Designing an antibody Fv against the Clostridium regulator Xre

We start with a 220-residue antibody Fv sitting across helices and loops of its target, the helix-turn-helix transcriptional regulator Xre from Clostridium. Every structure and every effect on binding here is computed by a predictive model, and none is measured.

The target: MDNSLLGLKIKQLRSEYSLKIGKKFTQKNLADKIGISRSFLGDIESGRTIPNEETIKKIAKAMEVSPEYLLSGTVEKHPGELEELDKELKELYPKIKKLPKEELQKILDIIKKAGL

The starting design: VH: EVQLQESGPSLVKPSQTLSLTCSVTGDSVTSDLWSWIRKFPGNKLEYMGYIESDGDTDYHPSLKSRISITRDTSKNQHYLQLSSVTTEDTATYYCANDGMEYWGEGTLVTVSA VL: DIVLTQSPATLSVTPGDSVSLSCRASQSVNGQVHWYQQKSHESPRLLIKYASPLLSGIPSRFSGSGSGTDFTLSINSVETEDFGMYFCQQRYSDVMTFGGGTKLEIK

The two are predicted to dock like this:
């Protein structure tokens, strides 16, 4: 694993998390959340050091991604998200089939606007 | 290459505010976390605090009531202010990046009546 | 605060000697120790990150070791440009601290 790549991913995840929660999520915030010093997290993010597996797991949990995403450059950030959406669609399908024709057409129009 | 340079008055009177500038070249002030460190007579080094790339700060607890670190992104500079100084604040002041791979040349500030 | 105690305070040697500089922490710092060199009228220079990895561009005669509370900077065959002050630093706690330094001087 390239130290630079891991650090960049963590920086990007903090930026994305800031947008998600609607306020700035700093190095200090993440460091406090996972129980390490701010300077150690800074060293990890800059590639000055490689964290152990336990620290990687804590970072992944705090940033709501899989540990495999941090350990590998090719793993999905949120594995299983599409499976959860598929489950929800399957539960909704019997209810959708019972809708009036007019409501079904509205749903089809939305799907067509999404390019399906 | 990243280069840092401290500037400001070399003499400050007790009870005044010490104000220093760190000028950054070779990198953007928003691309790293920037710290202030001081070295007292007798070779004691003290970490004072930092400003993060997005402007957030944190300070050494003993200085928290008197310290402010700020930046001006258009000038690529960051600043140290230390209020209510005493002779015990006489030191050489350095700015550095987070990893402390890059240090300024340091500037001696003497606090004296 | 985590206190770092460096010993000896002064080490007088002849070029070609091999030396070890000690840094003892008041508690375990999980290997999160840096070492700096500071020559007269210069700024500190980072030599070693995280106890043992040598930075690129630092002469191979420098090496770091240690764990827990005890850390060592070693210089194999001291050269004339190596004389000066050496500081250790811990980055384990939010309040970073430095050791008091070891002066390496010519005998």
């Amino acid at each position: 694993m390239d130290n630079s790549l891991l650090g960049l991913k963590i920086k990007q995840l903090r930026s994305e998390y800031s947008l998600k929660i609607g306020k700035k999520f700093t190095q200090k915030n993440l460091a406090d959340k996972i129980g390490i010093s701010r300077s150690f997290l800074g060293d990890i993010e800059s590639g000055r050091t490689i964290p152990n597996e336990e620290t990687i797991k804590k970072i992944a949990k705090a940033m709501e991604v899989s540990p495999e995403y941090l350990l590998s450059g090719t793993v999905e950030k949120h594995p299983g998200e599409l499976e959860e959406l598929d489950k929800e669609l399957k539960e909704l399908y019997p209810k959708i089939k019972k809708l009036p024709k007019e409501e079904l057409q509205k749903i089809l129009d939305i799907i067509k606007k999404a390019g399906l | 290459e990243v280069q840092l340079q401290e500037s400001g008055p070399s003499l400050v009177k007790p009870s005044q505010t010490l104000s220093l500038t760190c000028s950054v070249t070779g990198d953007s002030v928003t691309s790293d976390l920037w710290s202030w460190i001081r070295k007292f007579p007798g070779n004691k080094l003290e970490y004072m605090g930092y400003i993060e790339s997005d402007g957030d700060t944190d300070y050494h607890p003993s200085l928290k009531s008197r310290i402010s670190i700020t930046r001006d992104t258009s000038k690529n500079q960051h600043y140290l202010q230390l209020s209510s100084v005493t002779t015990e604040d006489t030191a050489t002041y350095y700015c550095a990046n987070d990893g402390m791979e890059y240090w300024g040349e340091g500037t001696l500030v003497t606090v004296s009546a | 605060d985590i206190v770092l105690t460096q010993s000896p305070a002064t080490l007088s040697v002849t070029p070609g000697d091999s030396v070890s500089l000690s840094c003892r922490a008041s508690q375990s710092v999980n290997g999160q120790v840096h070492w700096y060199q500071q020559k007269s009228h210069e700024s500190p220079r980072l030599l070693i990150k995280y106890a043992s990895p040598l930075l690129s561009g630092i002469p191979s005669r420098f090496s770091g070791s240690g764990s827990g509370t005890d850390f060592t900077l070693s210089i194999n065959s001291v050269e004339t440009e190596d004389f000066g002050m050496y500081f250790c630093q811990q980055r384990y706690s939010d309040v970073m601290t430095f050791g008091g330094g070891t002066k390496l001087e010519i005998k």

Binder residues carry H: for the heavy chain or L: for the light chain, and target residues have no prefix. Numbering runs sequentially along each chain.

The heavy chain meets a basic surface. H:Leu33 and H:Tyr50 rest against Arg38, H:Asp54 and H:Asp56 pair with Lys24, and H:Asp98 forms salt bridges with Arg38 and Arg48. On the light side, L:Gln32 and L:Tyr50 lie against Phe40, while the backbone of L:Arg91 hydrogen-bonds to Ser37 and Ser39. At each step we compare a variant with the reference, meaning the best design so far.

Step 1. According to the prediction, the H:p.Glu52Trp variant binds the target worse than the reference. The glutamate in CDR-H2 hydrogen-bonds to the backbone of Gln27, whereas tryptophan leans on Arg38 and Ser39. The pose shifts, and Arg38 trades H:Leu33 and H:Asp98 for H:Asp54 and H:Asp56. The bulky ring probably disturbs more than it adds.

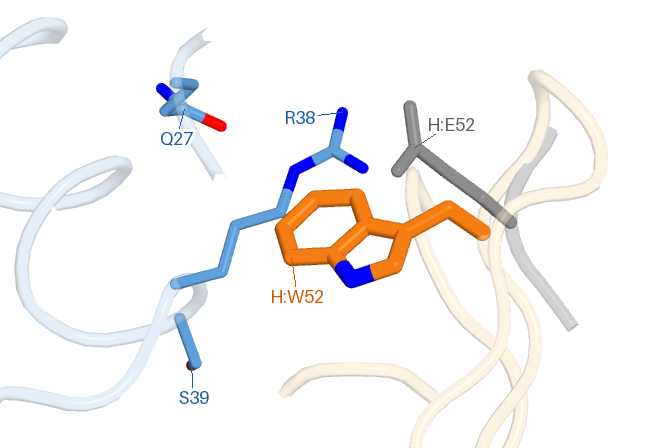
H:p.Glu52Trp near Gln27, Arg38 and Ser39, with the old binder laid onto the new pose, the old side chain gray, the new one orange and target residues blue. Here and below, any dashes link polar atoms that lie close in one sampled model; the description keeps to bonds found in a majority of the models.

Step 2. In the model, L:p.Asp94Arg renders the binder stickier toward the target. The aspartate in CDR-L3 pairs with Lys28 and bonds to the Arg38 backbone, but it sits near the like charge of Asp32. Arginine makes a salt bridge with Asp32, plausibly turning repulsion into attraction. The pose also shifts, and H:Glu52 now pairs with Arg38. We carry this swap forward.

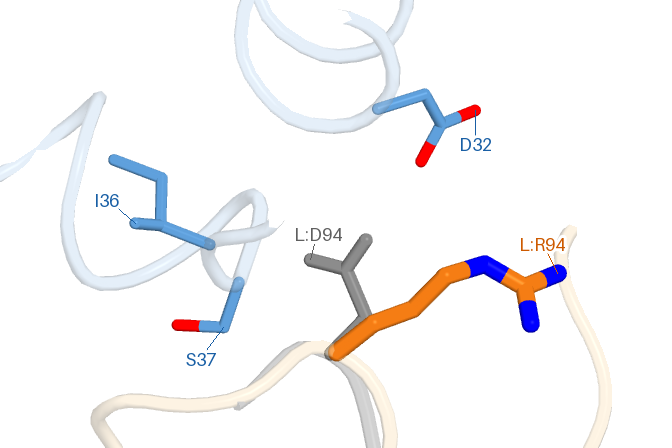
L:p.Asp94Arg near Asp32, Ile36 and Ser37, with the old binder laid onto the new pose.

Step 3. Benchmarked against the reference, H:p.Asp98Glu ranks far lower for predicted binding. Both acids at this CDR-H3 position pair with Arg38 and hydrogen-bond to Ser39, so their own contacts don't explain the drop. The extra methylene may unsettle the neighbours, since H:Tyr50 comes off Arg38 and L:Tyr50 comes off Thr49.

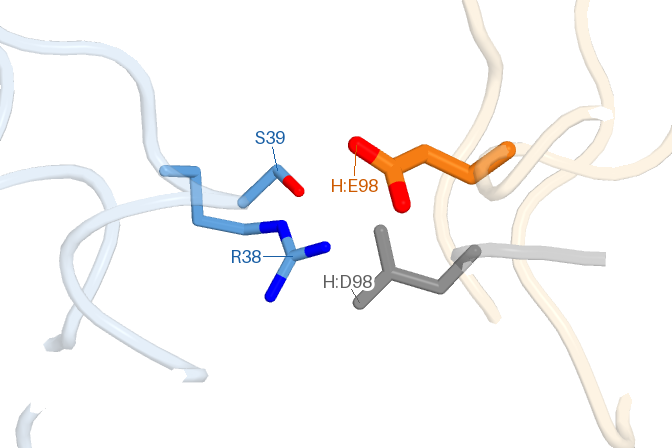
H:p.Asp98Glu beside Arg38 and Ser39.

Step 4. Relative to the reference, L:p.Tyr92Val is predicted to make a far poorer binder. Valine keeps this CDR-L3 residue's backbone bond to Ser37 and its contact with Phe40, but loses Ile36. L:Gln32 also slips off Phe40. A small branched side chain seems unable to cover the hydrophobic patch that the ring spans.

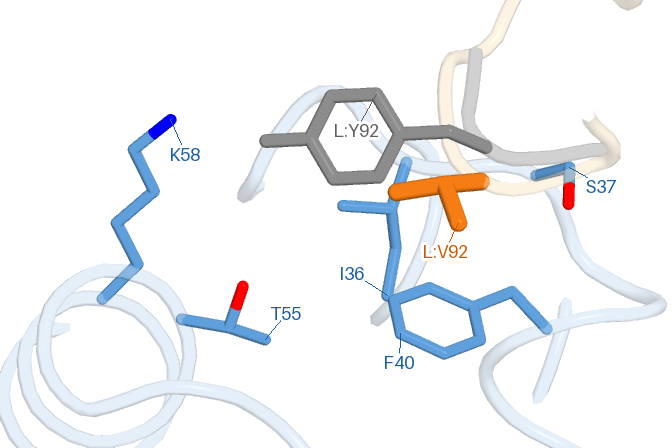
L:p.Tyr92Val among Ile36, Ser37, Phe40, Thr55 and Lys58.

Step 5. The binder bearing H:p.Thr57Ser/L:p.Tyr92Met is expected to engage the target less tightly than the reference does. The threonine in CDR-H2 only grazes Lys28, and serine makes no lasting contact. Methionine, like valine, holds Ser37 and Phe40 but misses Ile36. That again points toward the tyrosine, although we can't separate the two swaps.

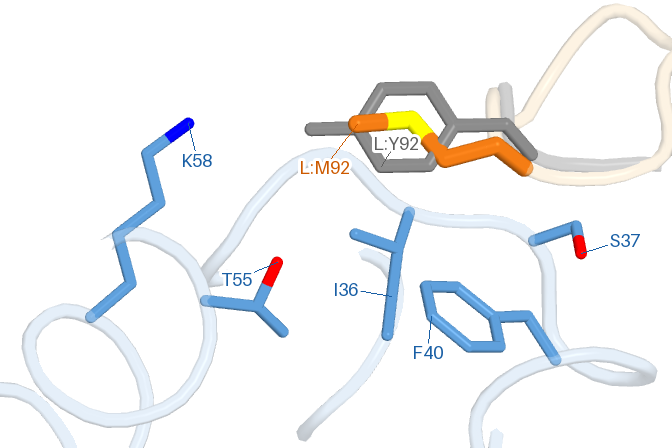
L:p.Tyr92Met among Ile36, Ser37, Phe40, Thr55 and Lys58.

Step 6. According to the prediction, H:p.Tyr50Asn makes the binder worse at holding the target. The tyrosine in CDR-H2 lies against Arg38, while asparagine finds no stable partner. An aromatic ring offers arginine a broad surface, which a short amide presumably can't replace.

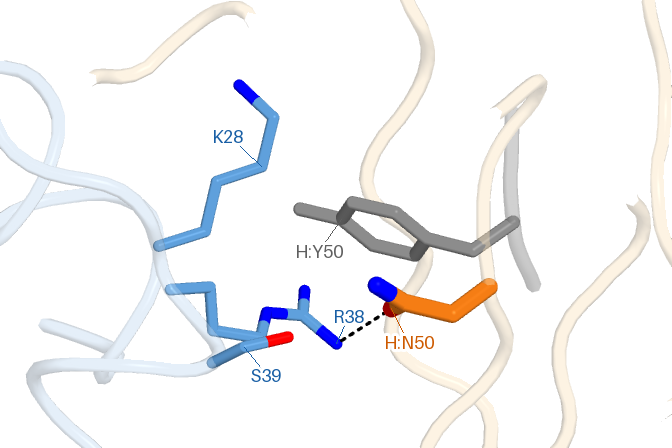
H:p.Tyr50Asn with Lys28, Arg38 and Ser39.

Step 7. The H:p.Asp98Leu/L:p.Asn30Pro variant is predicted to bind far worse than the reference. Before the swaps, H:Asp98 holds Arg38 and Ser39, and L:Asn30 in CDR-L1 touches Phe40 and hydrogen-bonds to Asn52 and Thr55. Neither new side chain can form hydrogen bonds. The model can't place this variant reliably, so we have no new contacts to interpret.

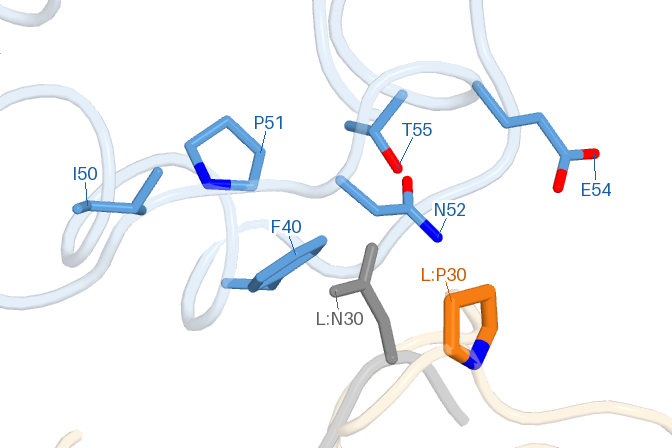
L:p.Asn30Pro with Phe40, Asn52, Thr55 and nearby target residues.

Step 8. As modelled, H:p.Tyr50Ala/L:p.Gln32Phe leaves the binder much less sticky toward the target. Alanine hardly reaches Arg38, where the tyrosine rests. In CDR-L1, phenylalanine keeps the contact with Phe40 but gives up glutamine's hydrogen bond to Thr49. The pose moves, and H:Glu52 loses Arg38 as well. Either swap could be responsible.

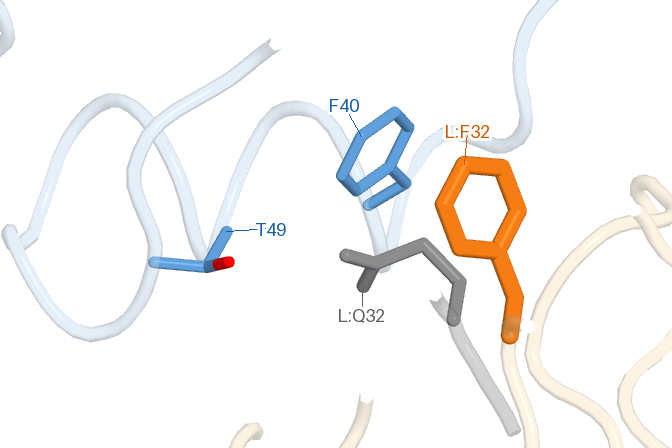
L:p.Gln32Phe beside Phe40 and Thr49.

Step 9. Set against the reference, H:p.Glu52Asn ranks far lower for computed binding. Glutamate both touches Arg38 and pairs with its charge, while the neutral asparagine has no persistent contact. The pose shifts, and new salt bridges elsewhere, to Lys24 and Arg48, apparently don't compensate. This suggests that a negative charge matters here.

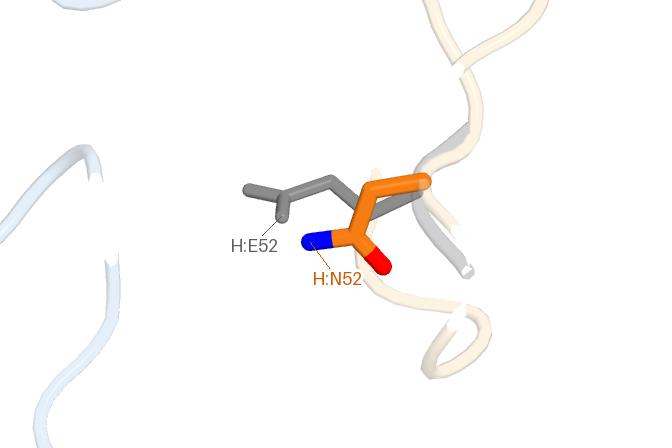
H:p.Glu52Asn, with the old binder laid onto the new pose and no target residue close enough to draw.

Step 10. Compared with the reference, L:p.Asn30Glu gives a better predicted binder. Glutamate keeps the packing against Phe40 and Asn52 and the hydrogen bonds to Thr55 and the Asn52 backbone, dropping the one to the Asn52 side chain. No added contact explains the gain, though a charged acceptor may strengthen the remaining bonds. This swap joins L:Arg94 in the reference.

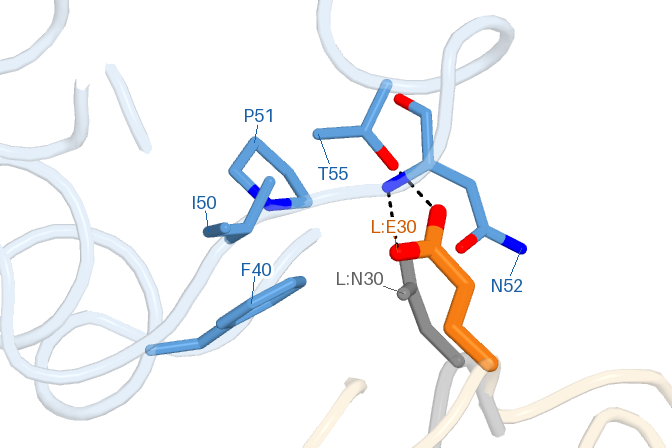
L:p.Asn30Glu among Phe40, Ile50, Pro51, Asn52 and Thr55.

Step 11. The binder bearing L:p.Arg94Glu is modelled to engage the target less tightly than the reference does. The salt bridge with Asp32 gives way to two neighbouring negative charges, and H:Glu52 lets go of Arg38. This roughly reverses step 2 and supports the idea that an acid is unwelcome beside Asp32.

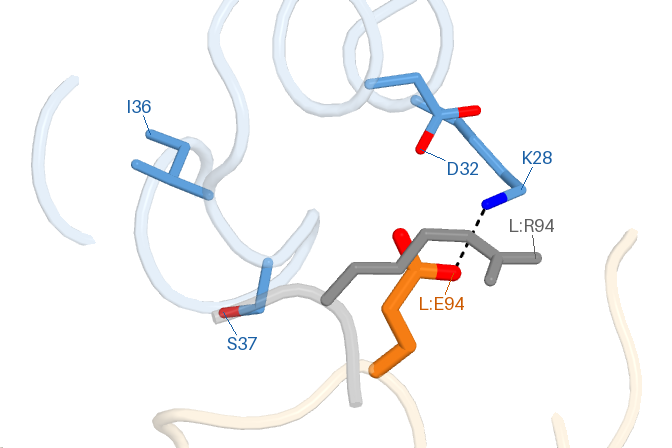
L:p.Arg94Glu near Lys28, Asp32, Ile36 and Ser37.

Step 12. By the prediction, H:p.Asp54Gln makes the binder worse at holding the target. In the reference this CDR-H2 aspartate has no consistent partner, and glutamine gains a hydrogen bond to Lys24. However, H:Glu52 loses its packing against Arg38. That loss, or the removal of negative charge near a basic surface, may outweigh the new bond.

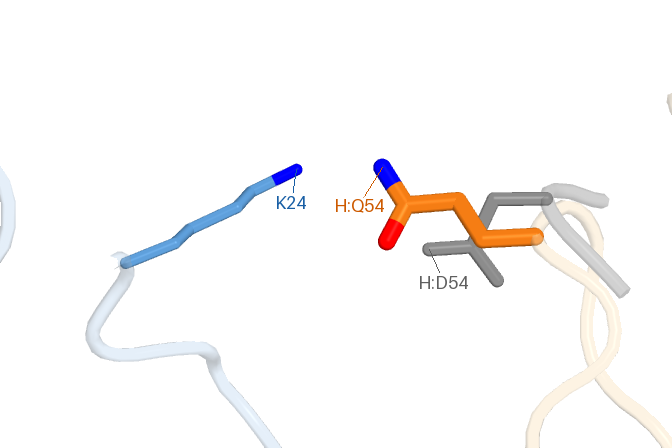
H:p.Asp54Gln beside Lys24.

Step 13. The H:p.Asp98Leu variant, now with no accompanying swap, is predicted to bind worse than the reference. Aspartate's hydrogen bond to Ser39 becomes simple packing, and Lys28 moves from H:Asp58 to H:Glu52 and H:Asp56. Taken with step 3, this suggests that the site prefers a side chain that is both short and polar.

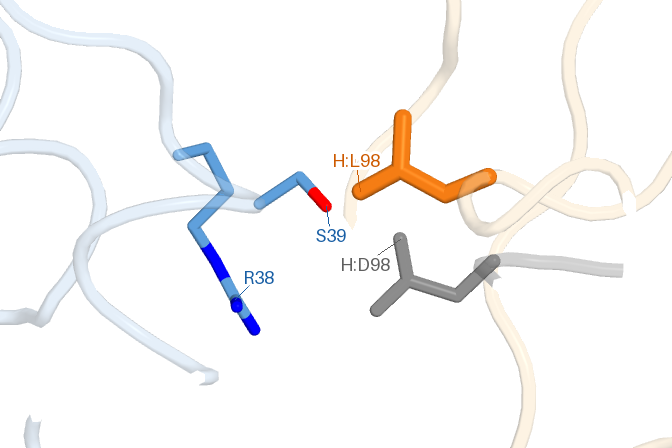
H:p.Asp98Leu beside Arg38 and Ser39.

Step 14. In the model, H:p.Leu33Pro/L:p.Arg94His renders the binder about as sticky as the reference. Proline in CDR-H1 rests on Arg38 as leucine does. Histidine exchanges the Asp32 salt bridge for contact with Ser37. Elsewhere, H:Glu52 loses Arg38 while H:Asp54 gains Lys24. The bridge to Asp32 thus looks dispensable, though the swaps may offset each other. The reference stays as it is.

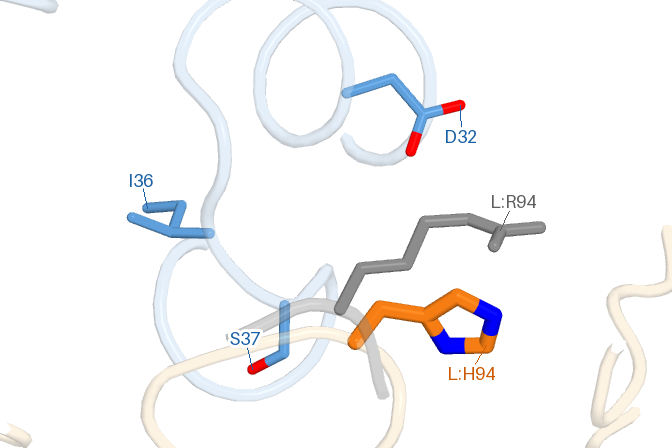
L:p.Arg94His near Asp32, Ile36 and Ser37.

Step 15. Benchmarked against the reference, H:p.Glu52Asp/L:p.Ser93Tyr ranks higher for predicted binding. Aspartate keeps the packing and salt bridge with Arg38, and the tyrosine in CDR-L3, like serine, only brushes Gly35, Ile36 and Ser37. H:Asp54 gains Lys24 and Thr26, and H:Asp56 hydrogen-bonds to Thr26, while L:Arg94 loses its bridge to Asp32 and L:Glu30 leaves Phe40. The shorter acid may draw CDR-H2 closer, but neither swap is tested alone. We carry both forward.

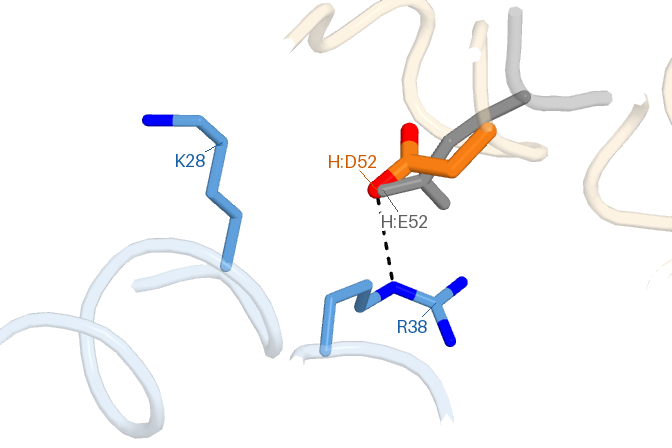
H:p.Glu52Asp with Lys28 and Arg38.

Step 16. Relative to the reference, H:p.Asp52Ser/L:p.Arg94Tyr is expected to make a far poorer binder. Serine loses the hold on Arg38, and the neighbouring aspartates lose Thr26. Tyrosine settles against Ser37, which arginine only skims. The missing acid is a plausible cause, given step 9, but the tyrosine may contribute.

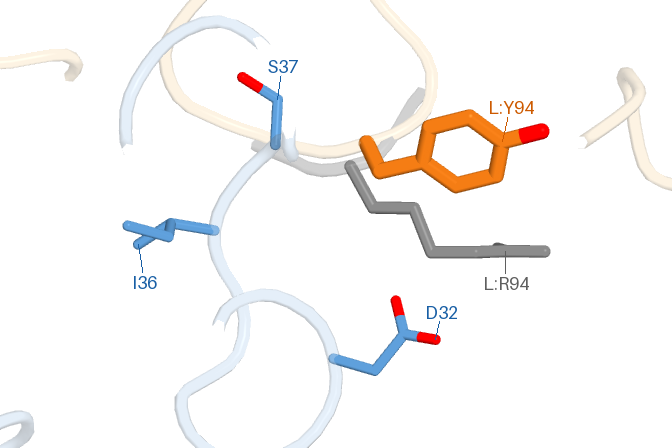
L:p.Arg94Tyr near Asp32, Ile36 and Ser37.

Step 17. The binder bearing H:p.Tyr50Lys is predicted to engage the target less tightly than the reference does. Lysine trades the ring's contact with Arg38 for a hydrogen bond to Ser39. L:Arg94 regains Asp32, but CDR-H2 loses contacts with Lys24 and Thr26. As in step 6, the ring seems to be missed, and a positive charge near Arg38 may add to the cost.

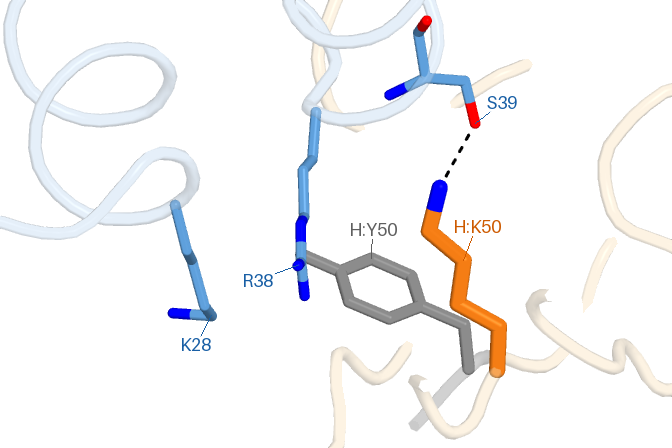
H:p.Tyr50Lys with Lys28, Arg38 and Ser39.

The best design overall is the one from step 15, which carries H:p.Glu52Asp/L:p.Asn30Glu/L:p.Ser93Tyr/L:p.Asp94Arg. It is predicted to bind far better than the start, and its interface is modelled with confidence.

The final design: VH: EVQLQESGPSLVKPSQTLSLTCSVTGDSVTSDLWSWIRKFPGNKLEYMGYIDSDGDTDYHPSLKSRISITRDTSKNQHYLQLSSVTTEDTATYYCANDGMEYWGEGTLVTVSA VL: DIVLTQSPATLSVTPGDSVSLSCRASQSVEGQVHWYQQKSHESPRLLIKYASPLLSGIPSRFSGSGSGTDFTLSINSVETEDFGMYFCQQRYYRVMTFGGGTKLEIK

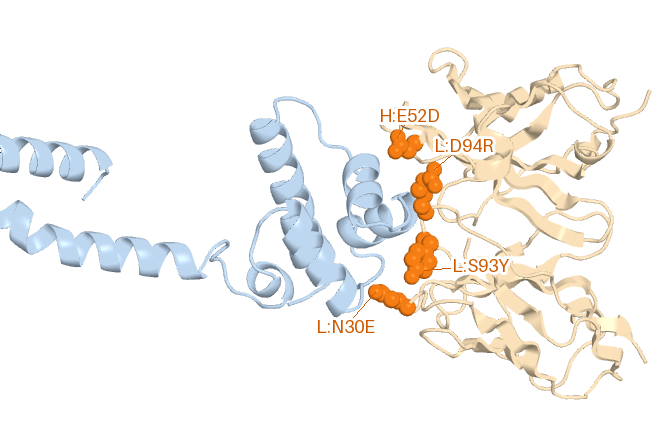
The whole final complex, with the target pale blue, the binder pale orange and the side chains that differ from the start as orange spheres.

So what does this target want from a binder? Around Arg38, the predictions favor an aromatic ring, H:Tyr50, and an acid, H:Asp52, with H:Leu33 packing alongside. They prefer aspartate to glutamine at H:54, facing Lys24 and Thr26, and aspartate to either glutamate or leucine at H:98, beside Ser39.

On the light chain, they favor L:Tyr92 spanning Ile36 and Phe40, and L:Glu30 accepting hydrogen bonds from Thr55 and the Asn52 backbone. L:Gln32 and L:Tyr50 add hydrogen bonds to Thr49 and Asp43 respectively, though no step isolates their value. Arginine suits L:94, where avoiding an acid beside Asp32 seems to matter more than keeping a salt bridge.

The predictions also argue against a neutral or bulky residue at H:52, and against removing the rings at H:50 and L:92. A new contact at the swapped position is no guarantee of better predicted binding, so judge each swap by what happens across the whole interface.